# Fitting a nanobody to the aromatic site of HmoA

The chemical problem at this site is that aromatic and aliphatic side chains sit among charged residues and exposed backbone. A binder has to cover the greasy surface while leaving the polar groups with partners or access to water. The target is the heme-degrading monooxygenase HmoA from Luteibacter, and the binder is a 118-residue nanobody. All structures and outcomes here are computed predictions, with no experimental confirmation.

Target sequence: MTTPSDPNDSPTPPTPAPGFAVIYRWRIHAGREADFVAAWSRITGLLKSERGSLGARLHRGQDGIWYSYAQWSTEAARAEAFSLGPVDEAAQAVMKDAIAESFPEIPLEPVVDLLIRA

Starting nanobody: QVQLQESGGGLVQAGGSLRLSCAASGYTFSDYSMGWYRQAPGKEREFVAAILWNGTTYYADSVKGRFTISRDNAKNTVYLQMNSLKPEDTAVYYCAAFSESGFPLFYWGQGTQVTVSS

Here is the predicted structure of the unmutated complex.
């Protein structure tokens, strides 16, 4: 009979669990979608590599609205990360120019994660 | 359209004080976080201080204890009180607005020069 693994025997520390998630929503100017995707991807990648983001996914809704799901360890971690300033000023400018309308964010408390990991 | 106008910069001797102001218009001021960022010649713009829409403050380590950020929502104005100034504080100081409730897109003022002589 095998003994269950002791969590203290794990060789790799777990990734911080997300305690805060958020949905962002935008309408994008016709013809500017590729520019928006590139700028969003650049900014989000830098937030992940440099500012503590736990990642994000961008979606095109069938309703014509674009949705970004993003994860952070806490809302305070996101607030401090944002206060440090833009991660890429040029990408910010492209993103702002591509956005036709922004909607209020939807903050979320993660409860269960059953996503298939890529 | 977000508009920010800084004032209060100038020449001051080391050890002196200055108070920067940033008047904001073109948006609902109380919904936005505000910050001060600075750029010395040949350097990238760097974070100095931020005050969130809910009043929470953050400071760069290099200015903690010397600089104080504050805001007056009734006057749509953010302030930076700079005490015990040092020559390394010499820079163009920029006011910025960004929203905690939305993706962090930054809107910049024109900048005000602060020069600290030794």
């Amino acid at each position: 009979m095998t003994t269950p693994s002791d969590p203290n025997d794990s060789p790799t520390p777990p990734t911080p669990a997300p305690g805060f998630a958020v949905i962002y929503r935008w309408r994008i100017h016709a013809g500017r979608e590729a520019d928006f995707v590139a700028a969003w991807s650049r900014i989000t990648g830098l937030l992940k590599s440099e500012r503590g983001s736990l990642g994000a996914r961008l979606h095109r809704g069938q309703d014509g609205i674009w949705y970004s799901y993003a994860q952070w360890s806490t809302e305070a971690a996101r607030a401090e990360a944002f206060s440090l300033g833009p991660v890429d000023e040029a990408a910010q400018a492209v993103m702002k120019d591509a956005i036709a309308e922004s909607f209020p964010e939807i903050p979320l408390e993660p409860v269960v994660d059953l996503l298939i990991r890529a | 359209q977000v508009q920010l106008q800084e004032s209060g910069g100038g020449l001051v001797q080391a050890g002196g004080s200055l108070r920067l102001s940033c008047a904001a218009s073109g948006y609902t001021f109380s919904d936005y976080s505000m910050g001060w960022y600075r750029q010395a010649p040949g350097k990238e713009r760097e974070f100095v201080a931020a005050i969130l829409w809910n009043g929470t403050t953050y400071y760069a380590d290099s200015v903690k204890g010397r600089f104080t950020i504050s805001r007056d929502n009734a006057k749509n104005t953010v302030y930076l009180q700079m005490n015990s100034l040092k020559p390394e504080d010499t820079a163009v100081y920029y006011c910025a607005a960004f929203s905690e409730s939305g993706f962090p897109l930054f809107y910049w003022g024109q900048g005000t020069q602060v020069t600290v002589s030794s």

Numbering is sequential along each chain and follows no antibody scheme. At the start, the binder's CDR3 loop sets Phe103 against target Tyr24, Trp26, Trp40, Ile43 and Met95, while CDR2 and the framework lie along the target stretch from Ala79 to Glu89. Each trial mutates the best design so far, which I call the template.

## CDR3 and CDR2 around target Phe82 and Ser83

Trial 1 makes two CDR3 mutations, p.Phe98Tyr/p.Ser101His, and the binder is expected to bind more tightly. Tyr98 adds a hydroxyl and stays against target Phe82, though it gives up Ser83. His101 keeps the backbone hydrogen bond to target Glu105 but loses serine's packing there. These contacts don't explain the gain, and this trial cannot divide the credit. Both mutations enter the template.

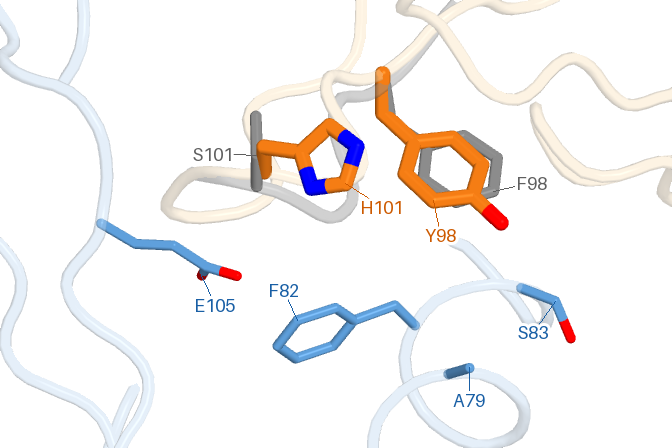
The p.Phe98Tyr/p.Ser101His sites, with old side chains in gray, new ones in orange, and target Ala79, Phe82, Ser83 and Glu105 in blue. Here and below, any dashes link polar atoms that lie close in one sampled model; the discussion ignores those that don't recur across predictions.

In trial 2, p.Tyr58Asn/p.Pro104Leu seems to disfavor complex formation relative to the template. In CDR2, Asn58 trades aromatic packing on target Glu80 and Ser83 for a hydrogen bond to Ser83. In CDR3, Leu104 reaches beyond target Phe82 to Leu47 and Val87, while binder His101 loses its backbone bond to target Glu105. Either mutation could be responsible, and neither is kept.

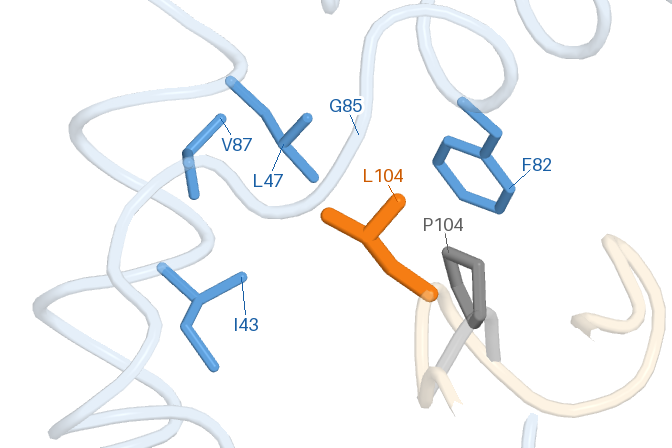
The p.Pro104Leu site with target Ile43, Leu47, Phe82, Gly85 and Val87.

Trial 3, p.Tyr98Arg/p.Leu105His, is predicted to make a much looser binder. Arg98 still touches target Phe82 but brings a positive charge near target Arg78. Binder Leu105 rests on target Gln92 and Lys96, whereas histidine only grazes Gln92. The pose shifts, and the salt bridge from framework Arg45 to target Glu89 is among the losses. Repulsion and poorer packing may both contribute, and the template stands.

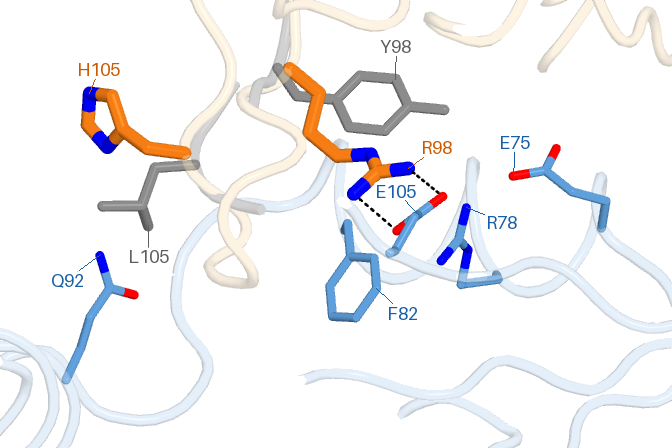
The p.Tyr98Arg/p.Leu105His sites near target Arg78, Phe82 and Gln92, with the old binder overlaid on the new pose.

## Along the target's Ser83 to Lys96 stretch

With p.Phe106Leu in trial 4, the binder is expected to bind far less tightly. In the template, CDR3 Phe106 lies on target Gly85, Pro86 and Gln92, and its backbone hydrogen-bonds to Gln92 and Lys96. The variant cannot be placed reliably. Glycine and proline offer a good surface for a flat ring, which a branched leucine may match poorly.

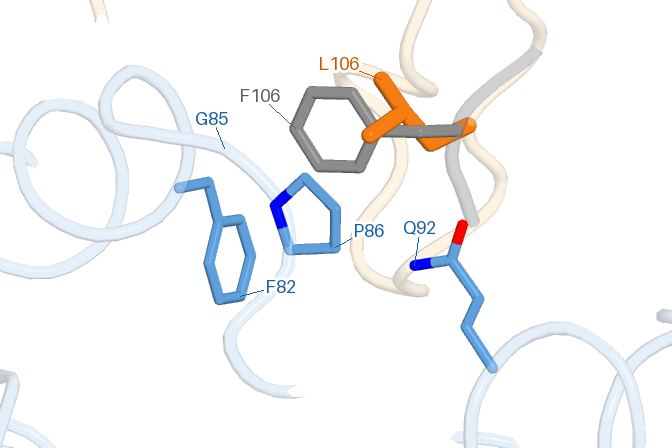
The p.Phe106Leu variant laid onto the earlier pose, beside target Phe82, Gly85, Pro86 and Gln92.

Trial 5 takes p.Pro104Leu alone, which in the prediction disfavors complex formation. Leucine keeps proline's contact with target Phe82 and backbone bond to Gln92, and adds target Leu47, Pro86 and Val87. Binder Phe103 also gains packing, but His101 again loses its backbone bond to target Glu105. My inference is that accommodating the bulk costs the loop more than the extra hydrophobic contact returns.

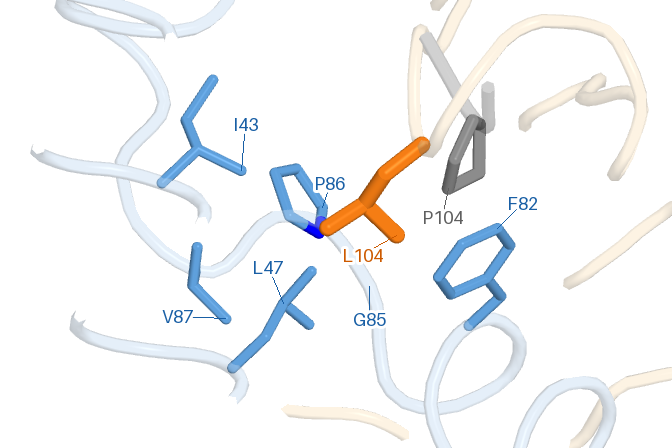
The p.Pro104Leu site among target Leu47, Phe82, Pro86 and Val87.

In trial 6, p.Ala50Tyr in CDR2 gives what is modelled as a much looser binder. The alanine methyl sits against target Ser83, and with tyrosine no dependable binding geometry emerges. There is probably too little room for a ring here.

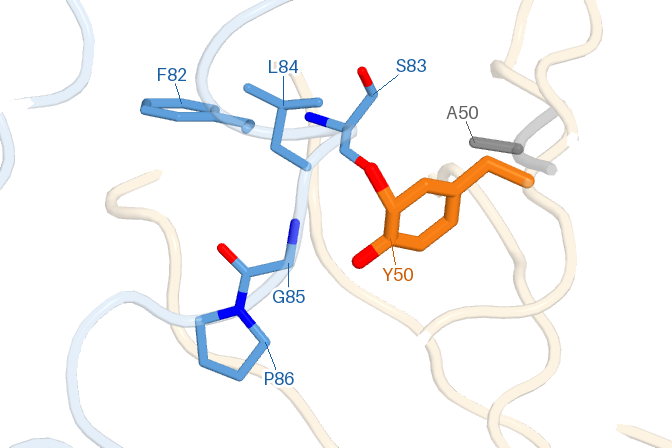
The p.Ala50Tyr site beside the target segment from Phe82 to Pro86.

With p.Phe106Ile/p.Tyr107Phe in trial 7, binding is expected to be far weaker. The original residues cover target Gly85, Pro86 and Gln92 from position 106 and target Lys96 from position 107. The new arrangement is too uncertain to read. Losing the ring at 106 would fit trial 4, although the missing hydroxyl at 107 cannot be judged separately.

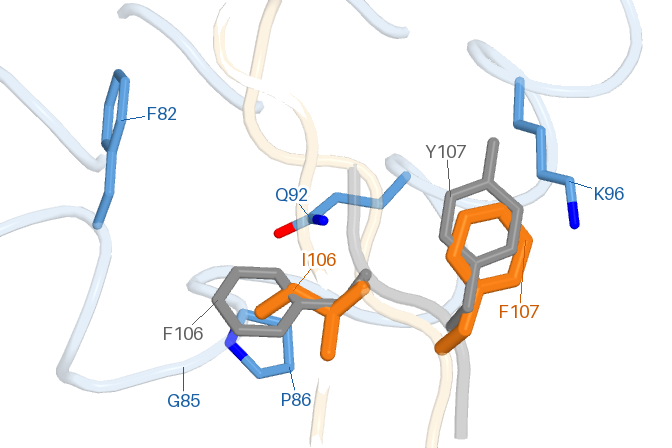
The p.Phe106Ile/p.Tyr107Phe sites with target Gly85, Pro86, Gln92 and Lys96.

## The binder's aromatic side chains

In trial 8, p.Tyr98His seems to disfavor the modelled complex. Histidine still meets target Phe82, while binder His101 exchanges its backbone bond to target Glu105 for simple packing. A smaller, more polar ring may be a poorer partner for the target's phenylalanine, so Tyr98 stays.

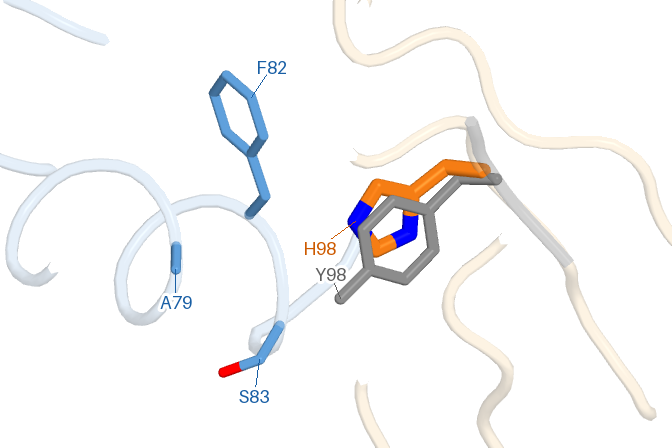
The p.Tyr98His site with target Ala79, Phe82 and Ser83.

Trial 9, p.Phe103Met in CDR3, is predicted to give a looser binder. Methionine retains target Trp26, Ile43 and Met95 and picks up Trp40, but loses Tyr24. A flexible thioether is still hydrophobic, yet this aromatic cluster plausibly prefers a rigid ring that can meet its own rings.

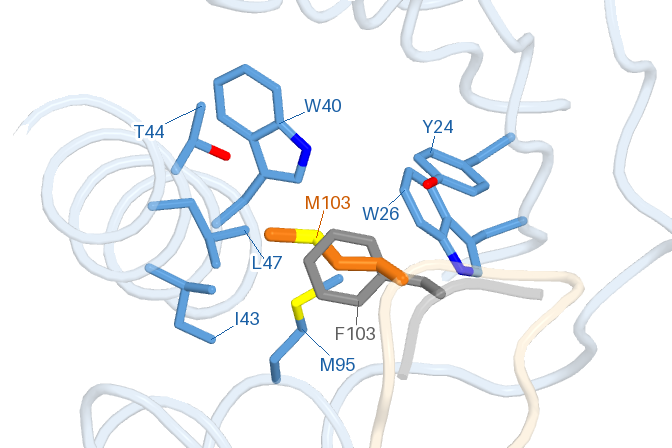
The p.Phe103Met site among target Tyr24, Trp26, Trp40, Ile43 and Met95.

With p.Phe106Pro in trial 10, the binder is expected to bind much less tightly. No trustworthy pose is found. Proline removes the ring that covers target Gly85 and Pro86. It also lacks an amide hydrogen and restricts a backbone that bonds to target Gln92 and Lys96, so it could upset both kinds of contact.

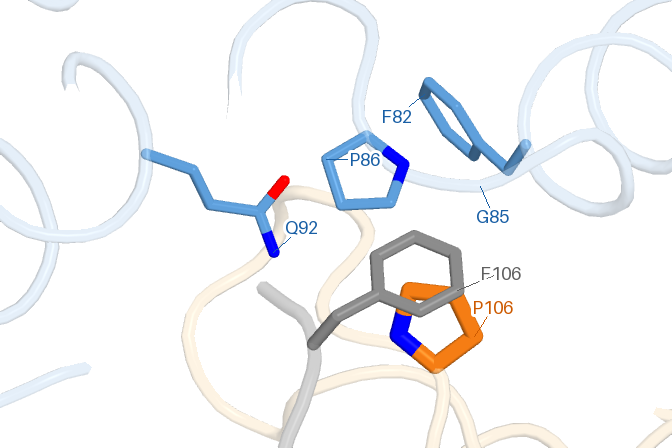
The p.Phe106Pro site with target Phe82, Gly85, Pro86 and Gln92.

In trial 11, p.Tyr58Glu/p.Phe106Asp is computed to strongly disfavor complex formation. The variant has no reliable placement, so only the old contacts offer clues. Glu58 would put an acid near target Glu80, and Asp106 would put a charge where a ring covers target Gly85 and Pro86. Either could be costly.

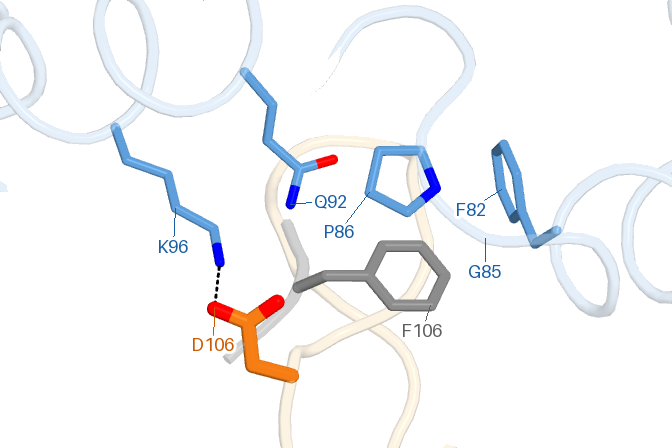
The p.Phe106Asp site with target Gly85, Pro86, Gln92 and Lys96.

Trial 12, p.Tyr98Lys, yields a far looser binder in the prediction. The ring that meets target Phe82 is gone, and the complex is no longer modelled with confidence. Lysine may also be repelled by target Arg78, as suspected for arginine in trial 3. The template is still the design from trial 1.

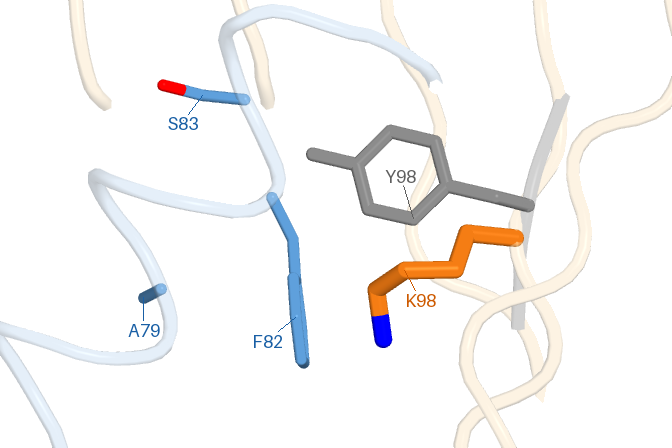
The p.Tyr98Lys site beside target Ala79, Phe82 and Ser83.

## The CDR3 turn near target Phe82 and Glu105

With p.Leu52Val/p.Gly102Leu in trial 13, the binder is expected to bind about as tightly as the template. In CDR2, Leu52 only brushes target Ala79, and valine finds no lasting partner. In CDR3, Leu102 replaces glycine's faint contacts with packing on target Ser102, and the backbone of binder Glu100 gains a bond to target Tyr24. The mutations may each be neutral or may cancel, and neither is carried forward.

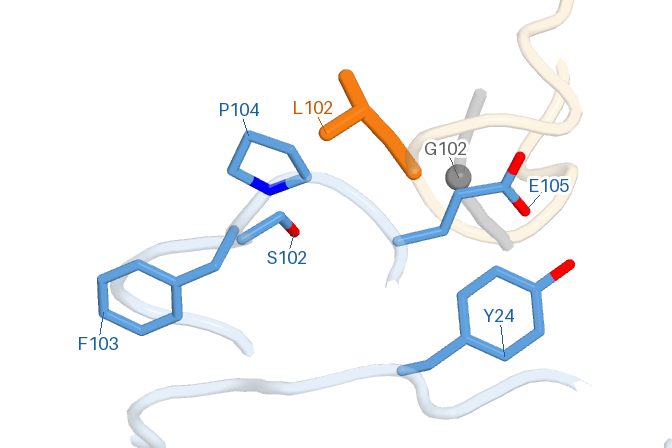
The p.Gly102Leu site with the target's Tyr24, Ser102, Phe103, Pro104 and Glu105.

In trial 14, p.Pro104Arg seems to strongly disfavor the predicted complex. Arginine keeps contact with target Phe82 but loses the backbone bond to Gln92 and approaches target Arg78. Binder Glu100 gains a salt bridge to that arginine, yet also comes close to target Glu105. The like-charge pairings and lost bonding probably outweigh the new bridge.

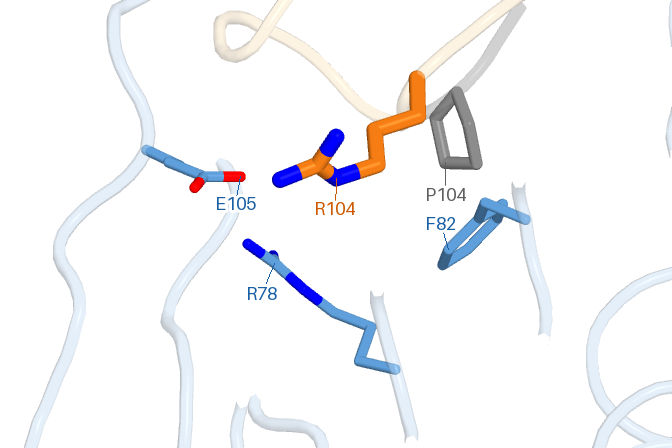
The p.Pro104Arg site with target Arg78, Phe82 and Glu105.

Trial 15, p.Tyr98Phe, restores the starting residue and is predicted to loosen binding. Phenylalanine touches target Ser83 as well as Phe82, so the contacts offer no clear reason. The comparison does isolate the hydroxyl: with binder His101 present, tyrosine is preferred.

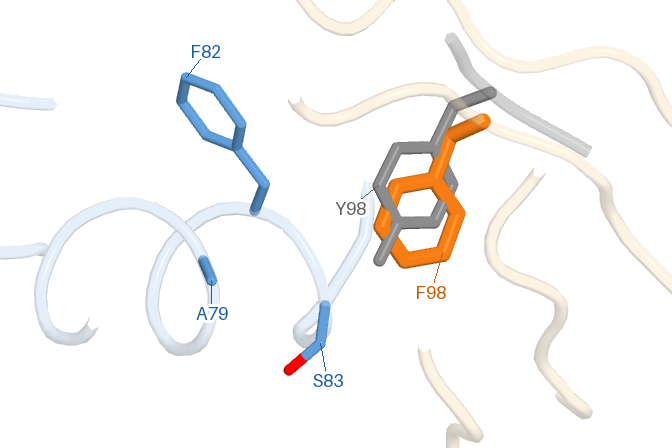
The p.Tyr98Phe site with target Ala79, Phe82 and Ser83.

With p.Pro104Gly in trial 16, the binder is expected to bind more tightly. Glycine gives up proline's packing on target Phe82 but keeps the backbone bond to Gln92. Binder Glu100 now rests on target Phe82, and His101 replaces its backbone-to-backbone bond to target Glu105 with another hydrogen bond and packing on the same residue. Given the leucine and arginine results, a small, flexible residue may let its neighbors settle better. This design becomes the template.

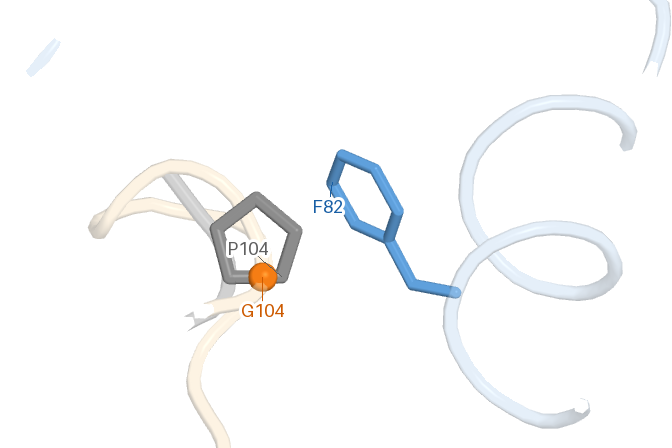
The p.Pro104Gly site beside target Phe82.

In trial 17, p.Glu100Trp/p.Gly104Ile appears in the model to strongly disfavor complex formation. Glu100 makes backbone bonds to target Tyr24 and Arg78 and lies against Ala79 and Phe82, whereas tryptophan only leans on target Glu105. Ile104 reaches target Leu47 and Phe82 but loses the bond to Gln92, and binder His101 lets go of target Glu105. The combined bulk probably pulls the loop away from its hydrogen-bond partners.

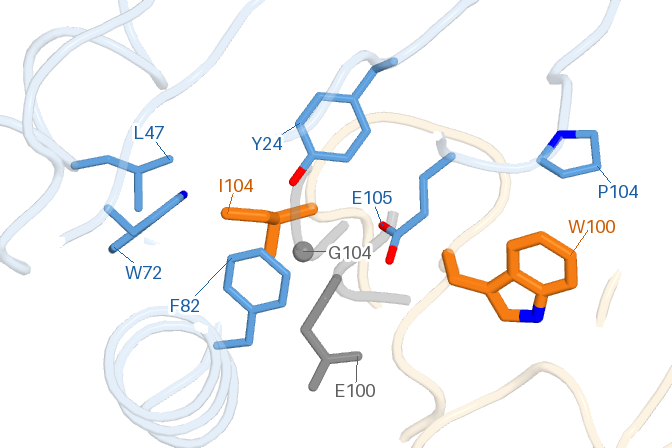
The p.Glu100Trp/p.Gly104Ile sites near target Tyr24, Leu47, Phe82 and Glu105, with the old binder overlaid on the new pose.

## The flanks at target Glu80 and Lys96

Trial 18, p.Tyr58Val/p.Tyr98Leu, is predicted to make a much looser binder. Val58 loses target Glu80 and scarcely reaches Ser83. Leu98 keeps the template's contacts with target Phe82 and Ser83, but binder Phe47 loses Ser83 and binder Glu100 loses target Arg78 and Phe82. One or both rings may support the surrounding contacts.

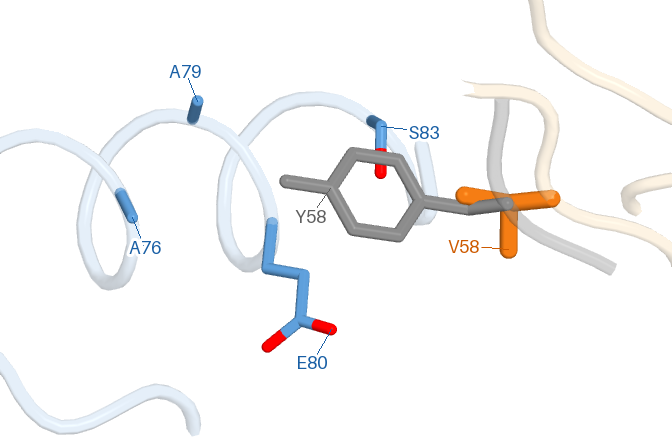
The p.Tyr58Val site with target Ala76, Ala79, Glu80 and Ser83.

With p.Leu105Lys in trial 19, binding is expected to be far weaker. Leucine lies along target Gln92 and Lys96, while lysine leaves both and just skims target Ser102. Binder Phe106 loses its backbone bond to target Gln92, and binder Tyr107 comes off Lys96. These polar target residues have hydrocarbon stems, which likely suit leucine better than another positive charge.

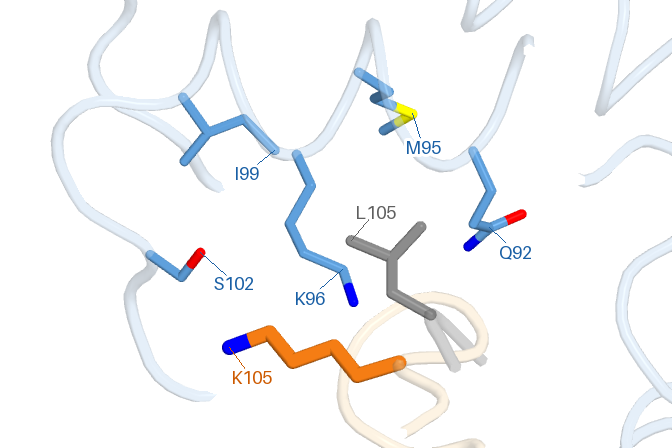
The p.Leu105Lys site with target Gln92, Met95, Lys96, Ile99 and Ser102.

## The whole interface

The best design is the one from trial 16, carrying p.Phe98Tyr/p.Ser101His/p.Pro104Gly. It is predicted to bind far better than the starting nanobody, and its interface is modelled with confidence.

Final nanobody: QVQLQESGGGLVQAGGSLRLSCAASGYTFSDYSMGWYRQAPGKEREFVAAILWNGTTYYADSVKGRFTISRDNAKNTVYLQMNSLKPEDTAVYYCAAYSEHGFGLFYWGQGTQVTVSS

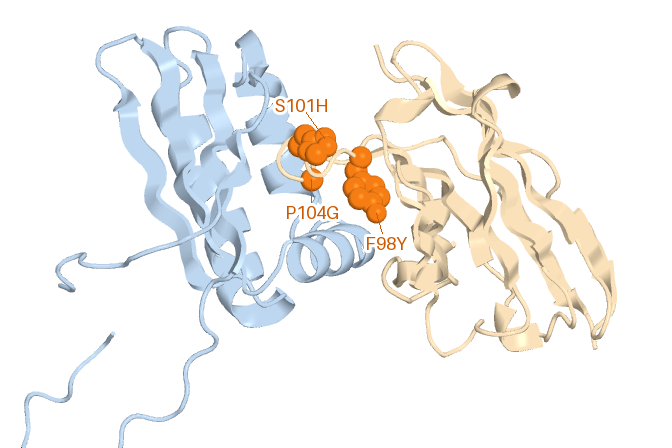
The final complex, with the target in pale blue, the binder in pale orange and the side chains that differ from the start as orange spheres.

The predictions favor a CDR3 with aromatic residues in three places: Tyr98 against target Phe82 and Ser83, Phe103 in the cluster around target Tyr24 and Trp26, and Phe106 over target Gly85 and Pro86. Between them, they favor glycine at 104 and a nonpolar leucine at 105, in a loop whose backbone bonds to target Tyr24, Arg78, Gln92 and Lys96. Binder His101 offers a polar partner to target Glu105, although its own contribution is never isolated.

Outside CDR3, the favored design keeps binder position 50 small and retains Tyr58, which is only changed in pairs. Framework Tyr37, Arg45, Phe47 and Trp108 also contact the target but are untested.

The predictions argue against positive charge at binder positions 98, 104 and 105, bulk at 50 and 104, and loss of the ring at 103 or especially 106. On this target, they give little reward for extra hydrophobic contact that comes with a loss of the loop's hydrogen bonds.